# Antibody Fv design against an HPr domain-containing protein

The target is an HPr domain-containing protein from Lachnospiraceae, with the sequence: MKYTIILNSVEDAYSFVDKVEKYDCDVELISGRFHIDAKSLLGVLAMGIRKKMLMLVQDMPCEEIRSDLQRFIA

The starting Fv, numbered sequentially along each chain (H: marks heavy, L: marks light, and target residues take no prefix), is: VH: EVQLVESGGGLVQPGGSLRLSCVASGFTFSKHDMNWVRQAPGKGLEWLSYINRDGSKTYYADSVKGRFTISRDNAKNSMYLQMNSLRAEDTAVYYCVRARSYSSEPPFLQTFLSWGQGTLVTVSS VL: DIVMTQSPLSLPVTPGEPASISCRSSQSLLLLGMRLLDWYLQKPGQSPQLLIYLASRRASGVPDRFSGSGSGTDFTLKISRVEAEDVGVYYCMQSLGPPTFGQGTRLEIK

The predicted pose of the binder on its target:
Amino acid sequence: MKYTIILNSVEDAYSFVDKVEKYDCDVELISGRFHIDAKSLLGVLAMGIRKKMLMLVQDMPCEEIRSDLQRFIA
Amino acid sequence: EVQLVESGGGLVQPGGSLRLSCVASGFTFSKHDMNWVRQAPGKGLEWLSYINRDGSKTYYADSVKGRFTISRDNAKNSMYLQMNSLRAEDTAVYYCVRARSYSSEPPFLQTFLSWGQGTLVTVSS
Amino acid sequence: DIVMTQSPLSLPVTPGEPASISCRSSQSLLLLGMRLLDWYLQKPGQSPQLLIYLASRRASGVPDRFSGSGSGTDFTLKISRVEAEDVGVYYCMQSLGPPTFGQGTRLEIK
Repeated sequence: MKYTIILNSVEDAYSFVDKVEKYDCDVELISGRFHIDAKSLLGVLAMGIRKKMLMLVQDMPCEEIRSDLQRFIA
Repeated sequence: EVQLVESGGGLVQPGGSLRLSCVASGFTFSKHDMNWVRQAPGKGLEWLSYINRDGSKTYYADSVKGRFTISRDNAKNSMYLQMNSLRAEDTAVYYCVRARSYSSEPPFLQTFLSWGQGTLVTVSS
Repeated sequence: DIVMTQSPLSLPVTPGEPASISCRSSQSLLLLGMRLLDWYLQKPGQSPQLLIYLASRRASGVPDRFSGSGSGTDFTLKISRVEAEDVGVYYCMQSLGPPTFGQGTRLEIK
């Protein structure tokens, strides 16, 4: 599953990573050539805020993750 | 429910060896970095060793480097600590610790989410 | 090694009153906006448990009377109103490098 997301603040980055961490599925963030693990708070902060990023979610078992992350989806 | 269950503690003479085991359940073991931490009776906490989620990287505190070996078997949801050349100073409760990691590189950058109940190792003649 | 220094080492408190525990690191724990400082509580006869991570975020299930704050080297854990269940030894820990703990602060009801 693919989603476009935006994190508007450092606090959004903290909240986003905390929510993703609850799920066992693999979640990646992509900006240009860069691919990072969305569970890596260091990686998320290094990617930066206030820009669109592509989020890739492993198909299973992740139905609820979309609703948890809804407010970040652009 | 997350559970970490240590075993293998006991009484051992100085110079002896002991192998500790930790069995994990309630989470995907292969997605977490793991640590061993000990606490001597009446004393504070001392980090001993780290192993990353696929077992490719290990680190040791200077106090145990060369004597202790951390390992994991992700197929068995298990982590181990092989302890050789034991000394009286190694007497402690040994904790298996699950970490939340904030980065795959550099190492560490972690919070200790879950601790086992501990297993007592007594090194005495 | 990064040295972590806690004060006080012993903290007797009357129930219902506030408590404050200080932790200082020998170098800054700040990395890209993360403050790599956690607080753990070890209740009598129990394993340590996570209270506060990244200096100020409460772990799941931790009451809001616990709060953490700090700079790059100076960190504080506060309990707004101490309860009997808060008795135990509090440890700060850094993980910017190989983990090191403070000496512990024993909180007791007087």

All structures and all changes in binding described here come from computation, not from measurement.

## CDR-L1 and the heavy-chain loops

The first design combines H:R53Y and L:L32P. Predicted binding goes down sharply from that of the starting Fv, which remains the running best. H:R53, in CDR-H2, only grazes target D37, whereas L:L32, in CDR-L1, rests against the helical target residues L42 and A46. The variant cannot be placed reliably on the target, so its contacts are unknown. Proline offers less hydrophobic reach than leucine and restricts the backbone, which could disturb the loop, but either replacement may be responsible.

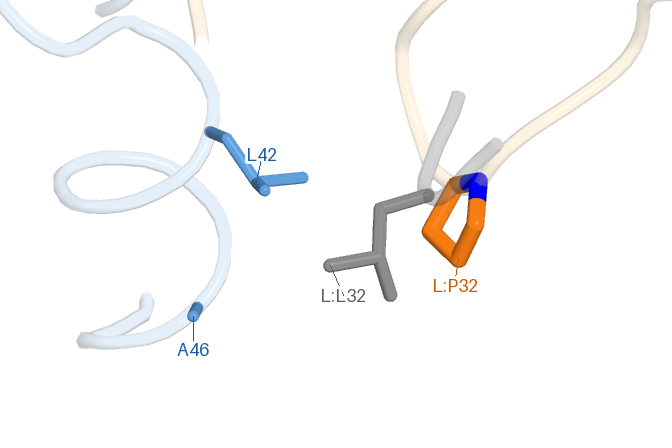
L:L32P is overlaid on the earlier pose beside target L42 and A46, with the old side chain in gray, the new one in orange and target residues in blue. Throughout, dashed lines are the polar contacts of just the one model drawn; only those that persist from model to model count as bonds in the text.

The next design bears H:K31R and L:G33W. Its modelled complex is likely tighter than that of the running best, and both replacements are carried forward. In CDR-H1, H:K31 forms a salt bridge with target D26 and a hydrogen bond to the backbone of D24. Arginine, with its broader charged group, bridges to both aspartates and lies against D24 and C25, although the like charge of K39 remains close.

In CDR-L1, L:W33 keeps the glycine's backbone hydrogen bond to target Y14 and adds a large ring against V10 and L45. The neighboring L:L32 also gains contact with L45. Both replacements suit their surroundings, and their contributions cannot be separated.

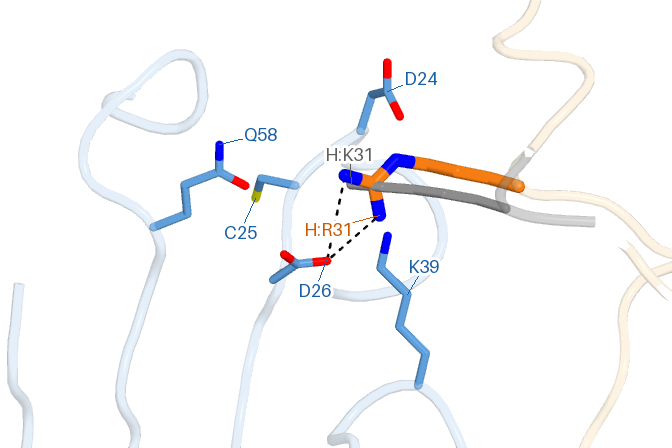
H:K31R is shown with target D24, C25, D26, K39 and Q58.

Relative to the running best, the pair H:S103E and L:L54F seems, in the prediction, to strongly disfavor complex formation and is dropped. H:S103, in CDR-H3, sits against target L42, and L:L54, in CDR-L2, is only marginally in contact with L41. No dependable bound structure emerges for the variant. A carboxylate beside a leucine could be costly to desolvate, and a phenyl ring could crowd the light chain, but neither replacement is tested alone.

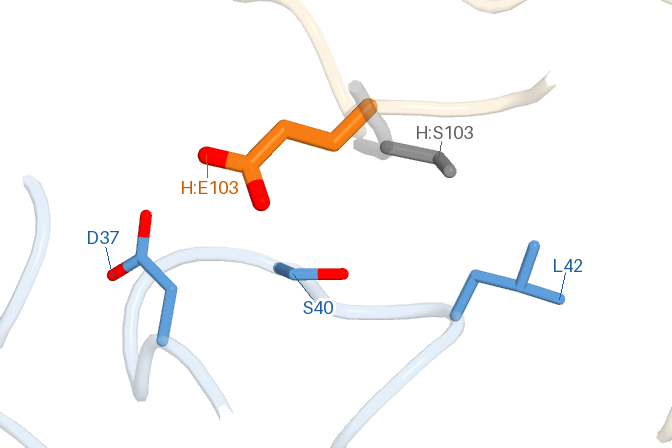
H:S103E is overlaid on the earlier pose near target D37, S40 and L42.

## Around target D18, D24 and L42

Carrying the framework replacement L:Y53F, the binder is expected to attach much less firmly, so the tyrosine stays. L:Y53 lies against target D18 and forms a hydrogen bond with it. Phenylalanine, which lacks only the hydroxyl, makes no lasting contact with the target, and H:R100 loses its packing against D18 as well. The hydroxyl therefore appears to help organize the polar groups around this aspartate, an example of a framework residue taking a direct part in an interface.

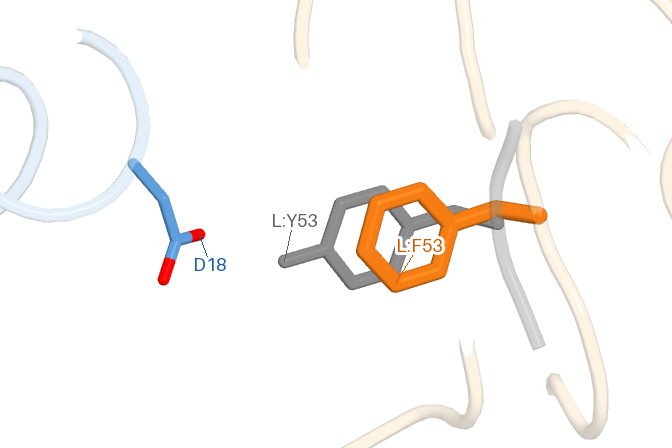
L:Y53F is shown with target D18.

With H:T28K and H:S103I together, computed binding worsens greatly, and neither is kept. In the running best, H:T28 of CDR-H1 touches target D24 and hydrogen-bonds to it, while H:S103 meets L42. Lysine near an acid and isoleucine near a leucine both look complementary, yet the variant has no trustworthy placement. One or both sites may need a small polar side chain. That would fit both designs that enlarge H:S103, although each contains a second replacement.

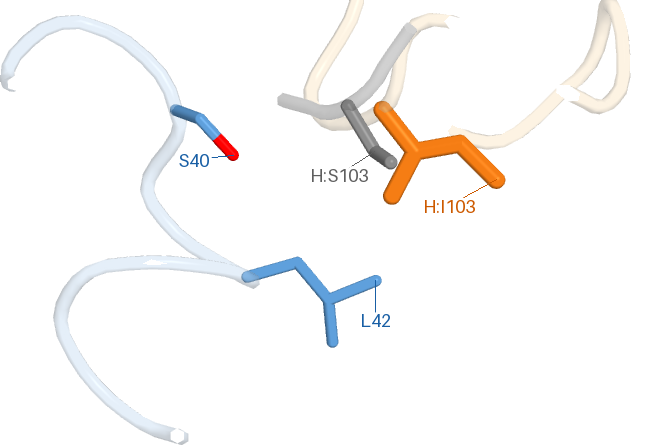
H:S103I is overlaid on the earlier pose beside target S40 and L42.

The L:M34F variant is predicted to leave the binder far less able to bind the target, and it is set aside. L:M34, in CDR-L1, nestles among target L41, L42 and L45. The modelling does not establish where phenylalanine would sit. Since both side chains are hydrophobic, the likely difficulty is shape: a flexible methionine can adapt to a space that may not admit a wide, rigid ring.

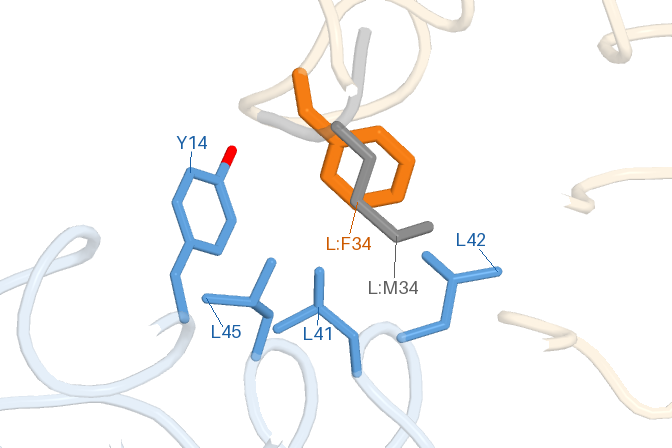
L:M34F is shown with target Y14, L41, L42 and L45.

With H:R31L, predicted binding goes down steeply, and the arginine is retained. H:R31 pairs with target D24 and D26 and lies along D24 and C25. The variant yields no reliable complex, but leucine cannot form either salt bridge. Any relief from repulsion by target K39 is apparently small beside the cost of facing two acids with a nonpolar group.

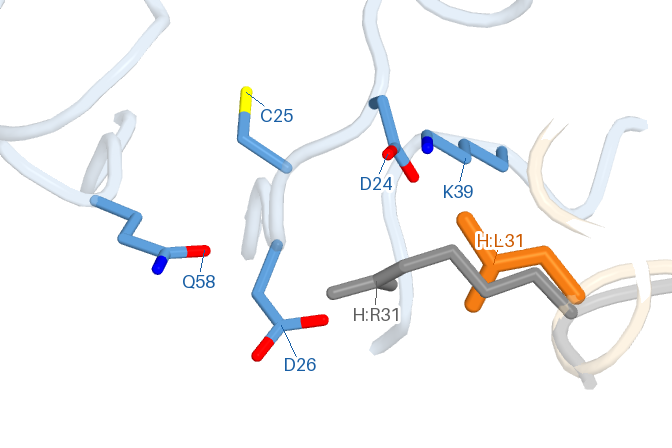
H:R31L is overlaid on the earlier pose with target D24, C25, D26, K39 and Q58.

## Around target Y14 and E21

The complex formed by the binder bearing H:D54S and L:M34V is predicted to be about as tight as with the running best, which stays in place. Neither aspartate nor serine at H:54, in CDR-H2, engages the target steadily. L:V34 keeps the methionine's contacts with target L41 and L42 but exchanges L45 for Y14. Likewise, L:L54 gains contact with Y14 while L:L32 loses L45. The packing seems to be redistributed without a net gain for this pair.

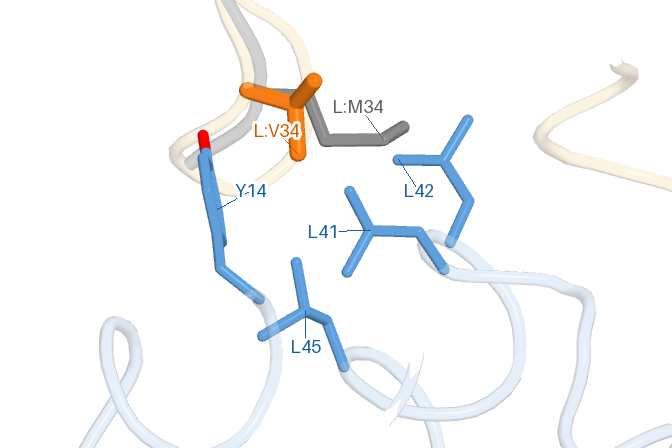
L:M34V is shown with target Y14, L41, L42 and L45.

Relative to the running best, L:R35V seems to leave modelled complex formation essentially unaffected and is not adopted. L:R35, in CDR-L1, merely brushes target Y14, and valine makes no persistent contact. Tolerance of so marked a change in charge and size suggests that this side chain contributes little to the interface.

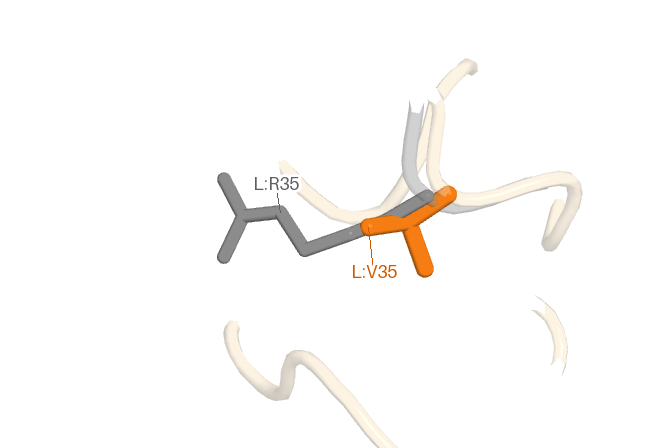
L:R35V is shown in close-up, with no target residue near enough to be drawn.

Carrying H:H32K and H:Q110E, the binder is expected to attach more firmly, and this design becomes the running best. H:H32, in CDR-H1, scarcely reaches target E21, whereas the longer, positively charged lysine forms a salt bridge with it. Position H:110, in CDR-H3, has no stable target contact before or after, and H:S103 loses its contact with L42. The new salt bridge is the most evident explanation, though an indirect effect of H:Q110E cannot be excluded.

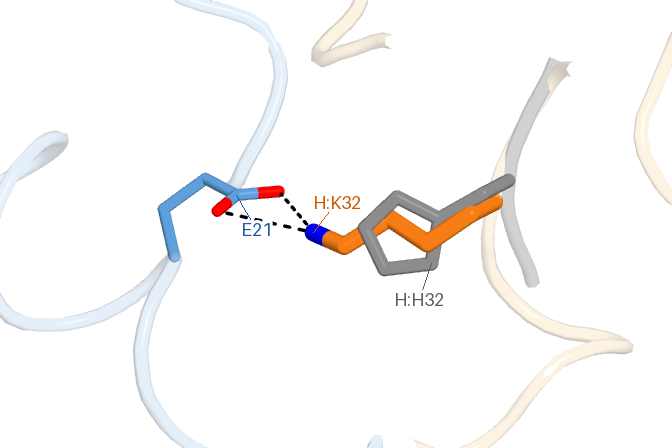
H:H32K is shown with target E21.

Computed binding with L:R57I worsens by a wide margin, leaving the running best unchanged. L:R57, in CDR-L2, forms salt bridges with target E11 and D18 and lies against Y14, thereby spanning successive helical turns. No credible bound arrangement is found with isoleucine. It presumably lacks both the length and the charge that this acidic face calls for.

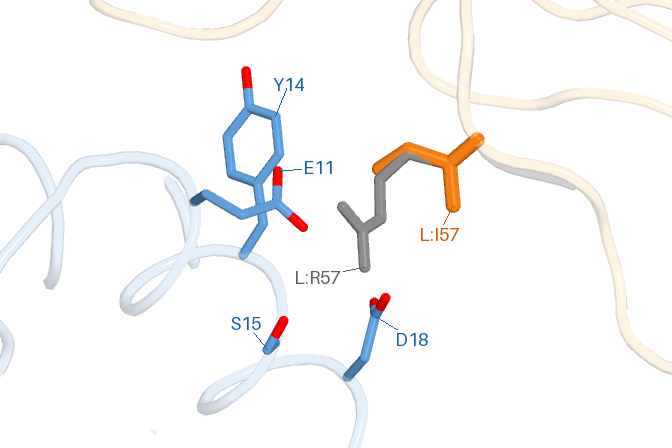
L:R57I is overlaid on the earlier pose with target E11, Y14, S15 and D18.

## The patch at target L41 and L42

L:M34V, now made alone, is predicted to leave the binder better able to bind the target and is carried forward. As before, valine trades the methionine's contact with target L45 for Y14 while retaining L41 and L42. This time H:Y102 and H:L109 also gain packing against L42, which suggests that the compact side chain lets CDR-H3 settle closer. The earlier, neutral design included H:D54S and lacked H:K32 and H:E110, and either difference could account for the contrast.

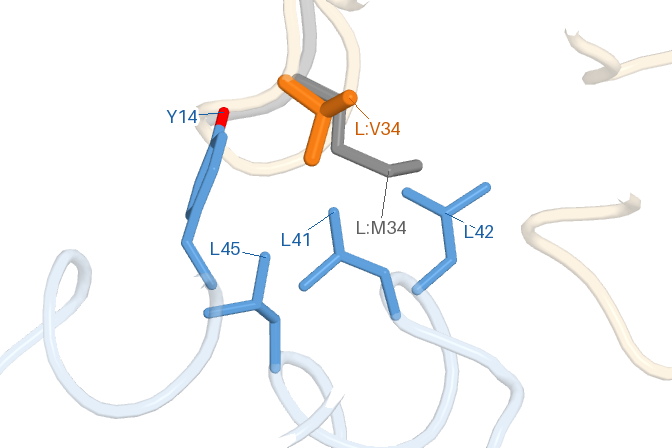
L:M34V is shown among target Y14, L41, L42 and L45.

With L:V34K, the modelled complex is likely far looser than with the running best, so valine remains. L:V34 is surrounded by target Y14, L41 and L42, and the lysine variant cannot be positioned with confidence. Lysine would probably bury a charge among largely nonpolar groups. Taken together, the variants at L:34 point to a site that accepts aliphatic methionine or valine, but neither a bulky ring nor a positive charge.

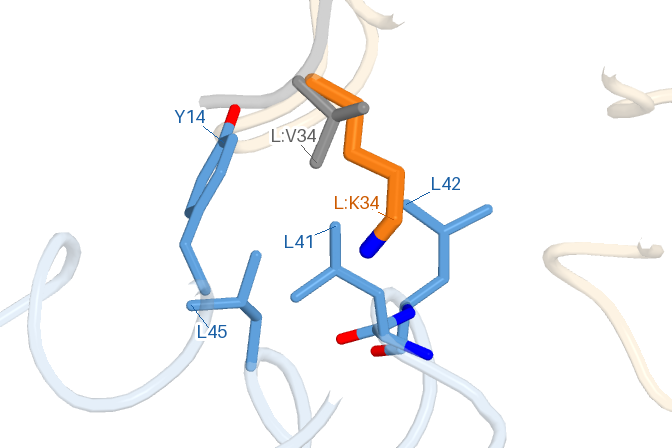
L:V34K is overlaid on the earlier pose with target Y14, L41, L42 and L45.

Relative to the running best, H:Y102E with H:L109R is computed to disfavor complex formation heavily, and the pair is discarded. The backbone of H:Y102 hydrogen-bonds to target S40 and to the backbone of L41 and L42, and the residue rests on both leucines. H:L109 also meets L42. The variant's contacts are unresolved. Both replacements bring charge to a hydrophobic patch, which plausibly explains the loss without showing which matters more.

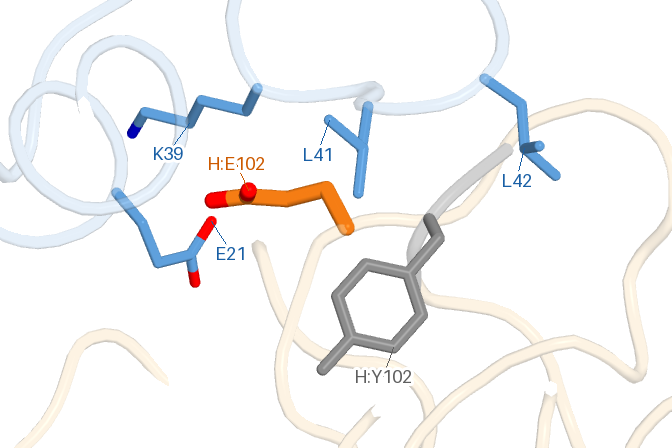
H:Y102E is overlaid on the earlier pose with target E21, K39, L41 and L42.

Carrying H:Y102H and H:S104N, the binder is expected to attach far less firmly, and the running best stands. H:S104 lies just at the edge of contact with target S40, whereas H:Y102 is closely engaged with L41 and L42. Histidine could in principle keep the backbone hydrogen bonds, but no reliable structure is available to check this. Its smaller, more polar ring may cover the leucines poorly, or asparagine may alter the shape of CDR-H3.

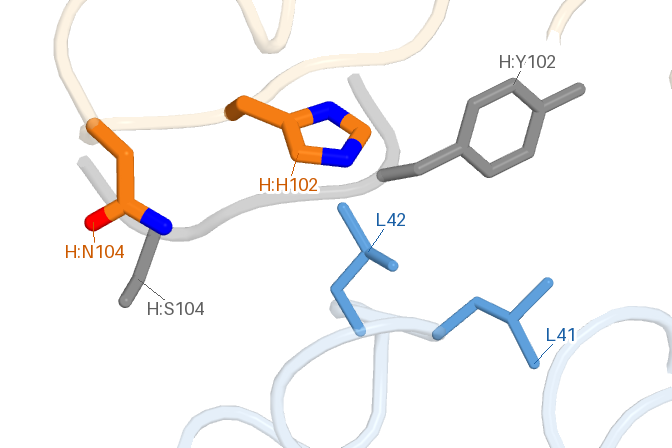
H:Y102H and H:S104N are overlaid on the earlier pose beside target L41 and L42.

## The interface as a whole

The best design overall carries H:K31R, H:H32K, H:Q110E, L:G33W and L:M34V. It is predicted to bind far better than the starting Fv, with moderate confidence in the modelled interface.

Its sequence is: VH: EVQLVESGGGLVQPGGSLRLSCVASGFTFSRKDMNWVRQAPGKGLEWLSYINRDGSKTYYADSVKGRFTISRDNAKNSMYLQMNSLRAEDTAVYYCVRARSYSSEPPFLETFLSWGQGTLVTVSS VL: DIVMTQSPLSLPVTPGEPASISCRSSQSLLLLWVRLLDWYLQKPGQSPQLLIYLASRRASGVPDRFSGSGSGTDFTLKISRVEAEDVGVYYCMQSLGPPTFGQGTRLEIK

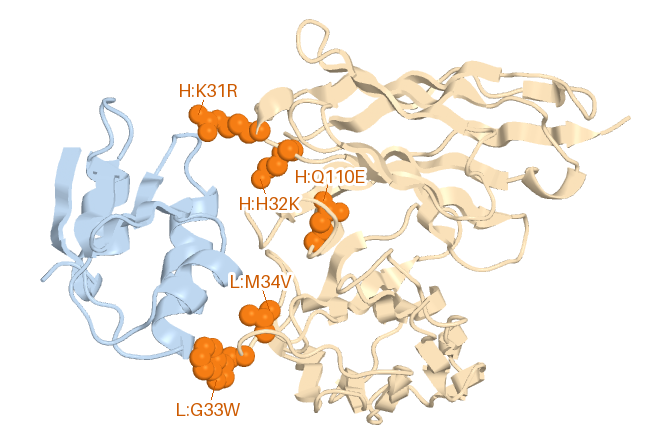
The final complex is shown with the target in pale blue, the binder in pale orange and the side chains that differ from the start as orange spheres.

The predictions favor a binder that meets the target's acids with long, positive side chains: H:R31 at D24 and D26, H:K32 at E21, H:R100 at D18, and L:R57 at E11 and D18. Hydrogen bonds supplement these, from L:Y53 to D18 and from H:T28 to D24. Over the hydrophobic surface formed by target V10, Y14, L41, L42, L45 and A46, they favor the leucines L:L31, L:L32 and H:L109, the large ring of L:W33 and a compact valine at L:34, together with H:Y102, whose backbone pairs with that of the target.

They argue against removing the charge at H:31 or L:57, removing the hydroxyl at L:53, and placing phenylalanine or lysine at L:34. Less directly, because the evidence comes from paired replacements, they also discourage proline at L:32, larger residues at H:103, and charged or more polar side chains where CDR-H3 covers the target's leucines.